Q: The target is a ricin B lectin domain-containing protein from Orbiliaceae, possibly just one domain of it: MSLESGRYFIRSKSTHYVLGRHYVEDRSLLPKKILGLSQTAGPPHWIIEKTSDGTYRMMVQGTYTGVIGDKLYAFLLPEPAPVEWILKAHPEHGENIYSIETKSGEGWTVEDQPESQINIHPAQDAPNQLFELVETTTWD

The starting binder is this nanobody: QLQLVESGGGLVQAGGSMRLSCAASRNIDKYFLGWHRQAPGKQRELVAKIVKGFISYADSVKGRFTISRDNTKNTVYLQMNSLKVEDTAVYYCAAQRRGSKYDYWGQGTQVTVSS

Backbone model:
Amino acid sequence: MSLESGRYFIRSKSTHYVLGRHYVEDRSLLPKKILGLSQTAGPPHWIIEKTSDGTYRMMVQGTYTGVIGDKLYAFLLPEPAPVEWILKAHPEHGENIYSIETKSGEGWTVEDQPESQINIHPAQDAPNQLFELVETTTWD
Amino acid sequence: QLQLVESGGGLVQAGGSMRLSCAASRNIDKYFLGWHRQAPGKQRELVAKIVKGFISYADSVKGRFTISRDNTKNTVYLQMNSLKVEDTAVYYCAAQRRGSKYDYWGQGTQVTVSS
């Protein structure tokens, strides 16, 4: 079963942190870090767009995401090109539980410390590589 | 077909409190729920929403307004405290079924905050 295009909140299954950009960032156009945020009012929403190839573009606050080194970033400029993500369902861990991976088999990986940047590490279906994708309204 | 009926609006002095209610005509478990408002001459804006375990508020109402729901009564509430003149608007209850882009709206209830 594939995920539908839409608006989502993303939450780590292991830490319950919500994923997003920090609400206080510098004003540069350099790539912005994607963090595991401790729960706050007004969690960031993501726009997830299914491509014709069955991959996904993941956008937060108007910016697509990709990888620099082993870290997850949001890109404010058209370069670097954003990653087309693979979303794998994990029904053994719950409905709406996914790993989010590159085509080469690296996955989004959350650290225990809140406000840490999301890493891109080899996908091993580890608890800190599993995320709940919670569909939300188009309101906002 | 889901029907939503707001109640509890009216006139209140600035600094006062008011609670809005929204009765749904059927079970609301599979719906995302929210309150919106439209002030004179302005576009309708989201005030608060409940999506599963997540609650979101507009910045202008954070700390003053509280959204809640009672599934046994199929009712959504908006508690509004420390009201300001700029909170004057028609308040609408809204629902969106999971996996749908179709919104259900109430007819709205007027809230007027006098100075």

Where is the site?

A: It spans target strand residues Phe9, Arg11, Val18, Glu132, Val134 and Glu135, and loop residues Gln39, Gly42, Pro43, His45, Glu95 and Thr136 through Trp139. Numbering is sequential along each chain, not by an antibody scheme. All structures here are computed, so every effect on binding is a prediction, not a measurement.

Q: What does Leu33Phe+Gln96Tyr, in the binder's CDR1 and CDR3 loops, do?

A: The modelled interaction gets weaker. Neither this candidate nor the starting nanobody can be placed reliably on the target, so contacts offer no explanation. The start remains the working design.

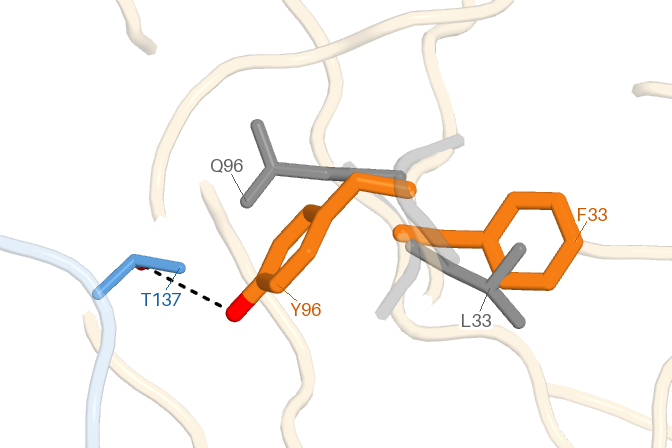
Leu33Phe+Gln96Tyr near target Thr137, the old binder overlaid on the new pose, with old side chains gray, new ones orange and target residues blue. These views use one predicted model apiece and draw its polar contacts as dashes; the text counts only contacts that most of the models share.

Q: And Phe54Leu+Arg98Gln, in CDR2 and CDR3?

A: The predicted interaction gets stronger, and this becomes the working design. A credible pose appears, with Leu54 against target Phe9, Arg11, Val18 and Pro43, while Gln98 has no consistent partner. Leucine may fit this largely hydrophobic patch better than a ring, but the two replacements cannot be credited separately.

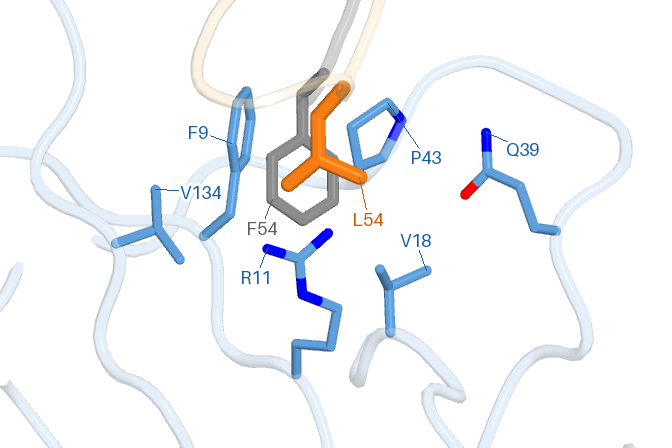
Phe54Leu among target Phe9, Arg11, Val18 and Pro43.

Q: What about Phe32Gln+Val51Ser, in CDR1 and CDR2?

A: The modelled interaction gets much weaker, so both are dropped. Phe32 rests on target Thr136 and Thr137, and Val51 on target Phe9 and Thr136; with polar replacements, the pose becomes uncertain. Losing nonpolar surface is a likely cause.

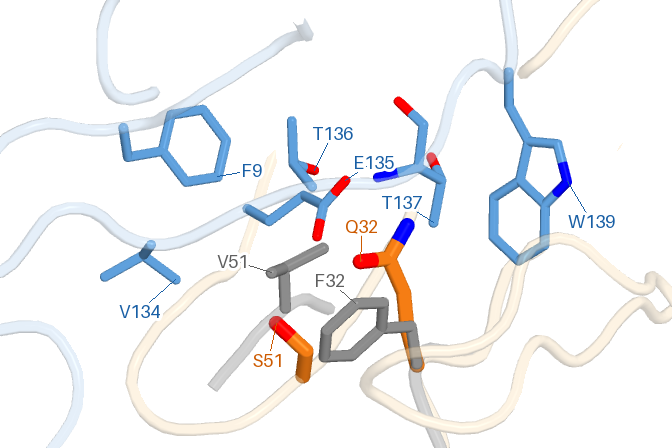
Phe32Gln+Val51Ser with target Phe9, Thr136 and Thr137.

Q: How does Phe32Ser+Ala95Val fare?

A: Predicted binding is far weaker, and the working design stands. Serine removes the ring lying on the target threonines, while valine adds bulk in CDR3 where Ala95 grazes target Trp139. Either might explain why no dependable pose remains.

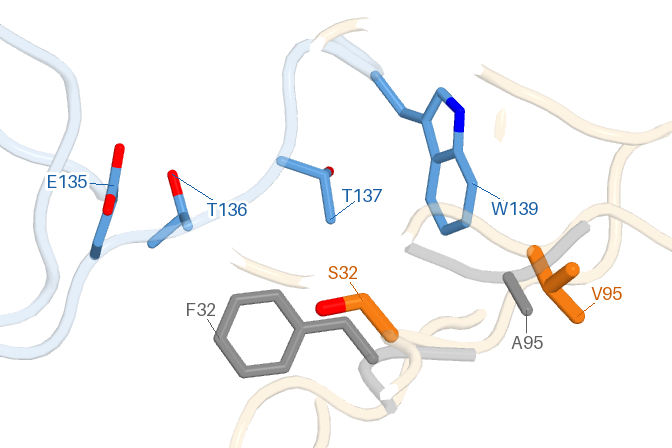
Phe32Ser+Ala95Val with target Thr136, Thr137 and Trp139.

Q: What does Ser56Val do in CDR2?

A: The modelled interaction is essentially unchanged, so serine stays. Valine settles against target Phe9 and Pro43, which serine only brushes, but binder Lys101 loses its salt bridge to target Glu135. Gain and loss may cancel.

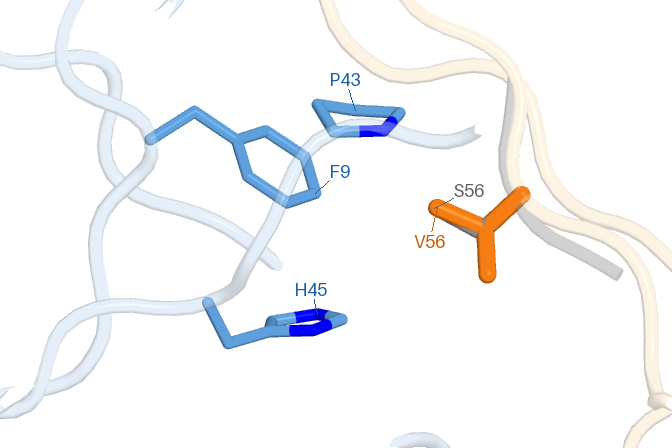
Ser56Val beside target Phe9, Pro43 and His45.

Q: And Leu33Tyr+Lys49Gly, in CDR1 and CDR2?

A: This pair greatly weakens the computed interaction and is discarded, its placement being unreliable. Leu33 hardly reaches target Trp139, whereas Lys49 lies against it and hydrogen-bonds to target His45, Thr136 and Thr137. Glycine would forfeit that network, probably outweighing any relief from the like charge of nearby target Arg7, though tyrosine could also contribute.

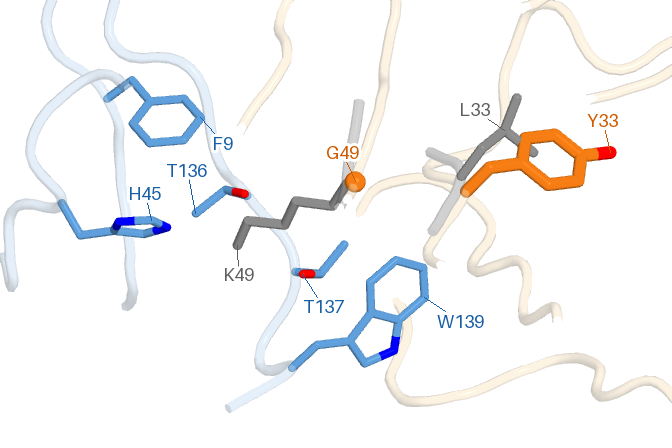
Leu33Tyr+Lys49Gly with target His45, Thr136, Thr137 and Trp139.

Q: What comes of Gly53Asp+Gln96Arg, in CDR2 and CDR3?

A: The modelled interaction strengthens, and both join the working design. Where glycine has no lasting contact, Asp53 forms a salt bridge with target Arg11. Arg96 keeps glutamine's packing against target Thr137 but not Trp139. Binder Lys49 gains a hydrogen bond to the Thr137 backbone, while binder Lys101 loses its bridge to target Glu135. The new charge pair plausibly helps, though neither replacement is tested alone.

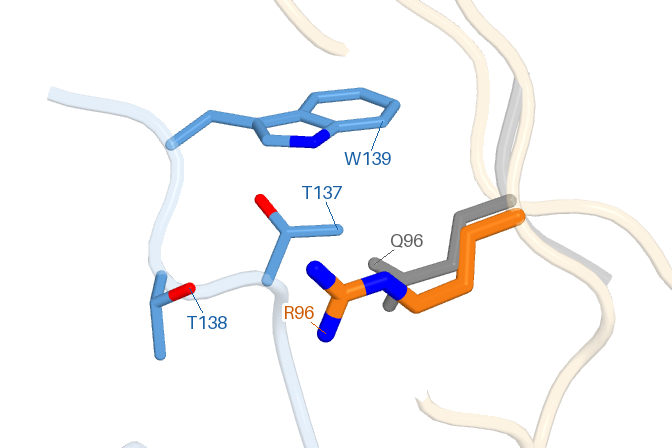
Gln96Arg beside target Thr137, Thr138 and Trp139.

Q: What about Phe32Ile by itself?

A: It makes the predicted interaction much stronger and is carried forward. Isoleucine keeps the ring's contacts with target Thr136 and Thr137, and trades Glu135 for Trp139. Binder Lys30 gains a salt bridge with target Glu95, and binder Val51 shifts from target Thr136 to Val134. Binder Arg96 gains a hydrogen bond to Thr137 as Lys49 loses one. A smaller, branched hydrophobe seems to let the surrounding loops seat better.

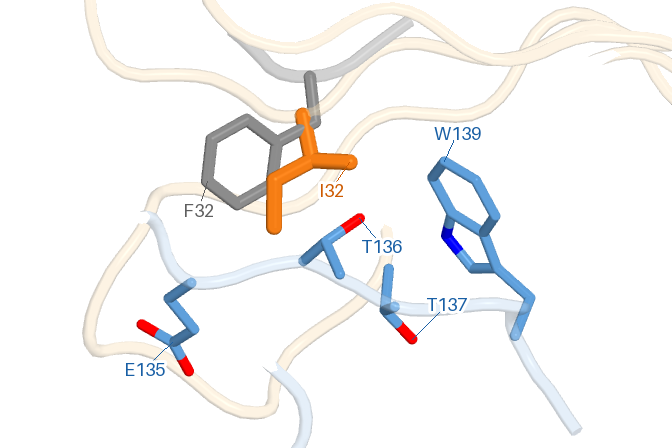
Phe32Ile with target Glu135, Thr136, Thr137 and Trp139.

Q: Does Gln98Asn make a difference?

A: Yes, the modelled interaction gets far weaker, so glutamine stays. In the working design, Gln98 now hydrogen-bonds to the backbone of target Glu135. Asparagine, one methylene shorter, only skims that residue, suggesting that reach matters. Binder Arg96 also loses its hydrogen bond to target Thr137, and framework Trp105 its packing against target Trp139.

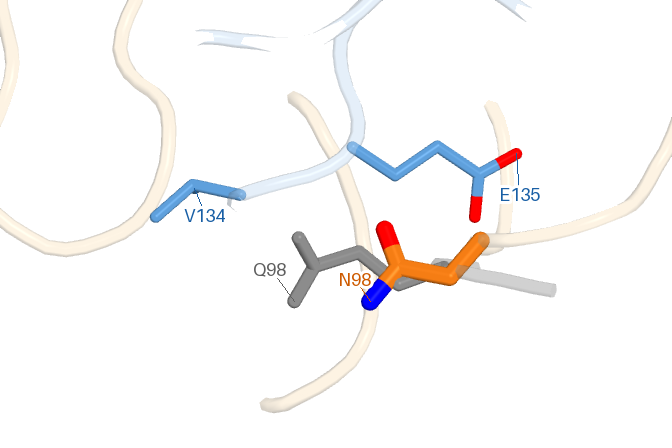
Gln98Asn near target Val134 and Glu135.

Q: How about Ile55Glu+Arg97Tyr, in CDR2 and CDR3?

A: Computed binding weakens sharply, and neither is kept. Either residue at 55 merely grazes target Gly42 and Pro43, and neither at 97 has a steady partner. Binder Trp105 loses contact with target Trp139, but the local contacts do not explain so large a drop.

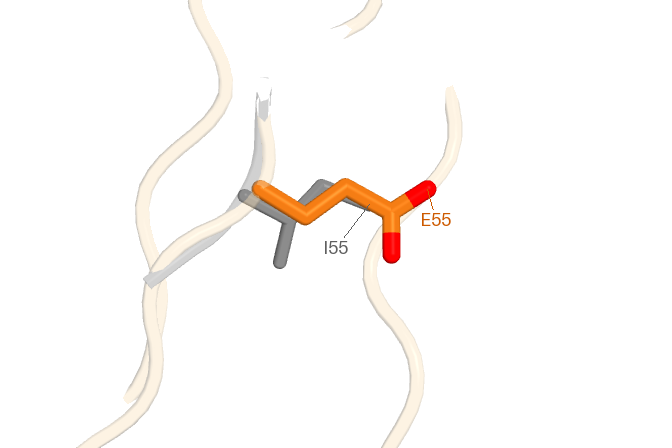
Ile55Glu, with no target residue close enough to draw.

Q: What happens with Leu54Ile+Asp103Arg?

A: The modelled interaction is much weaker, and the candidate, lacking a trustworthy pose, is set aside. Leu54 sits against target Phe9, Arg11, Pro43 and Val134, while Asp103 in CDR3 both touches and hydrogen-bonds to target Trp139. Isoleucine branches closer to the backbone, and arginine is larger than aspartate and opposite in charge; either could disrupt the fit.

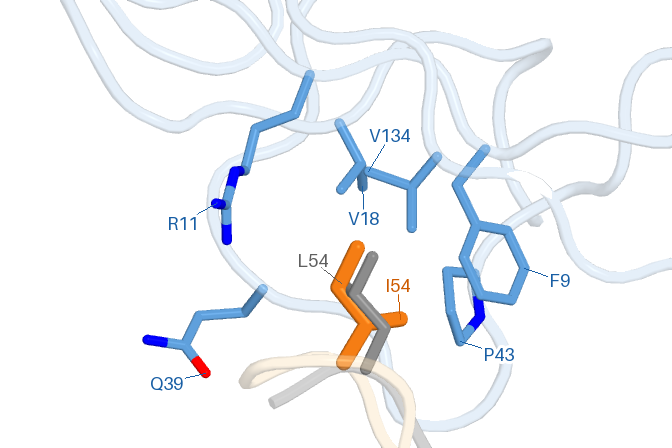
Leu54Ile among target Phe9, Arg11, Pro43 and Val134.

Q: And Ile32Ser+Lys49Asn?

A: A far weaker predicted interaction leaves the working design as it is. Both new residues hydrogen-bond to target Thr137, but neither retains contact with target Trp139, and asparagine misses target His45. Binder Arg96 also lets go of Thr137, and binder Asp103 loses its hydrogen bond to Trp139. Short polar groups apparently cannot replace that packing and reach.

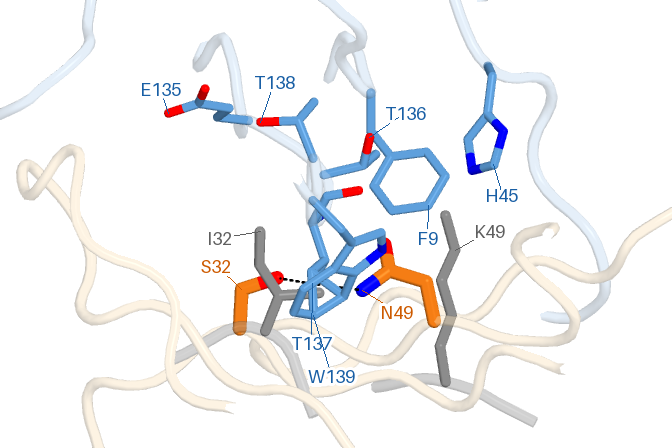
Ile32Ser+Lys49Asn with target His45, Thr136, Thr137 and Trp139.

Q: What does Ile55Thr+Ser56Val give?

A: A weaker modelled interaction, so it is not adopted. Thr55 turns a glancing contact into a backbone-to-backbone hydrogen bond with target Gly42, and Val56 leans on target Phe9. However, binder Lys49 approaches positively charged target Arg7, and the binder loses Arg96's hydrogen bond to Thr137 and Trp105's contact with Trp139. Those costs may outweigh the local gains.

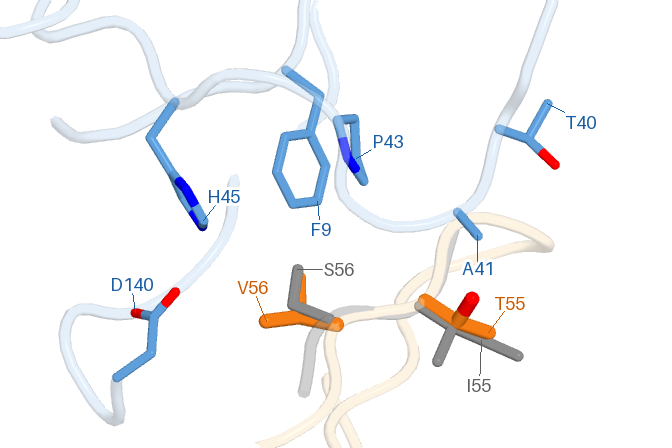
Ile55Thr+Ser56Val near target Phe9, Pro43 and His45.

Q: And Ile55Ala alone?

A: The predicted interaction holds about level, and isoleucine stays. Alanine brushes target Gly42 and Pro43 just as isoleucine does, suggesting that the larger side chain adds little.

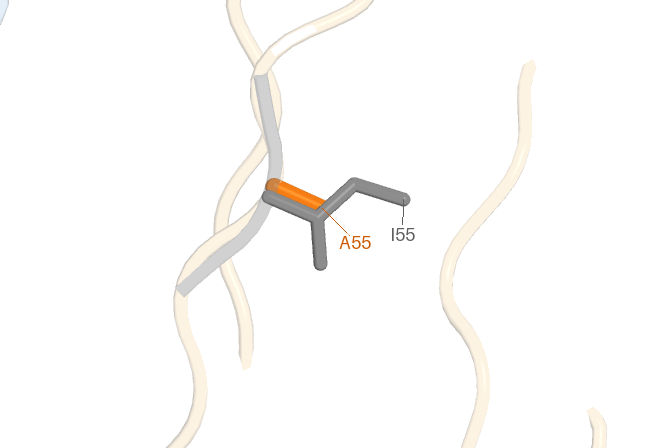
Ile55Ala, with no target residue near enough to show.

Q: What about Leu54Tyr?

A: The modelled interaction gets much weaker, so leucine is retained. Tyrosine still meets target Phe9, Arg11 and Pro43, swaps Val134 for Val18, and adds a hydrogen bond to Arg11. Yet binder Lys49 loses its hydrogen bond to target His45. The bulky ring may displace CDR2.

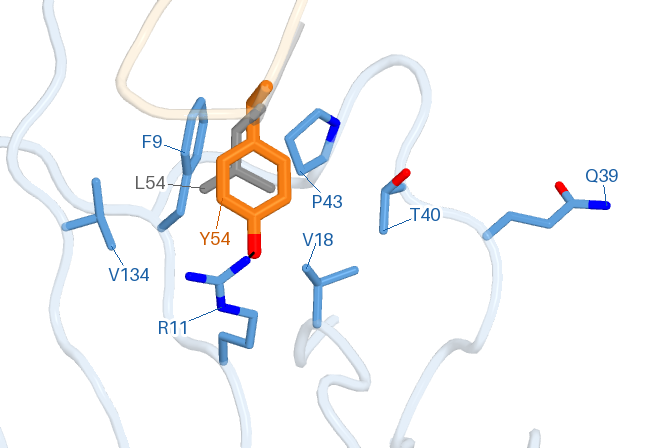
Leu54Tyr among target Phe9, Arg11, Val18, Pro43 and Val134.

Q: Which design comes out best overall?

A: The one carrying Phe32Ile+Gly53Asp+Phe54Leu+Gln96Arg+Arg98Gln, with a confidently modelled interface and a far stronger predicted interaction than the start: QLQLVESGGGLVQAGGSMRLSCAASRNIDKYILGWHRQAPGKQRELVAKIVKDLISYADSVKGRFTISRDNTKNTVYLQMNSLKVEDTAVYYCAARRQGSKYDYWGQGTQVTVSS

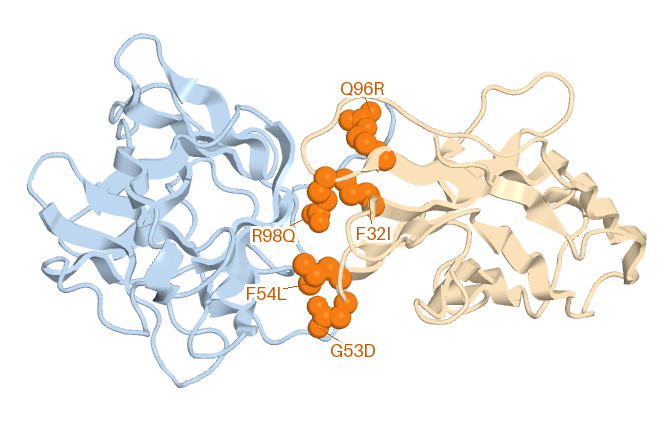
The whole final complex, target pale blue and binder pale orange, with side chains that differ from the start as orange spheres.

Q: What does this target want from a binder?

A: The predictions favor medium-sized aliphatic side chains at two binder positions: Ile32 against target Thr136, Thr137 and Trp139, and Leu54 against target Phe9, Arg11, Pro43 and Val134, with Val51 alongside. Target Trp139 is a hub, also contacted by binder His36, Leu46, Lys49, Ala94, Asp103 and Trp105, so framework residues share the interface.

Around these, the models favor long polar side chains: binder Lys49 reaching target His45, Thr136 and Thr137, Arg96 reaching Thr137, and Gln98 reaching the Glu135 backbone. Binder Lys30, Lys52 and Asp53 complement the charges of target Glu95, Glu132 and Arg11, respectively. Binder position 55 tolerates alanine.

Single replacements argue against phenylalanine at binder position 32, tyrosine at 54 and asparagine at 98. Paired ones caution, less conclusively, against polar residues at 32, shortening Lys49 and reversing the charge of Asp103. An added hydrogen bond is not expected to help when it costs established contacts elsewhere.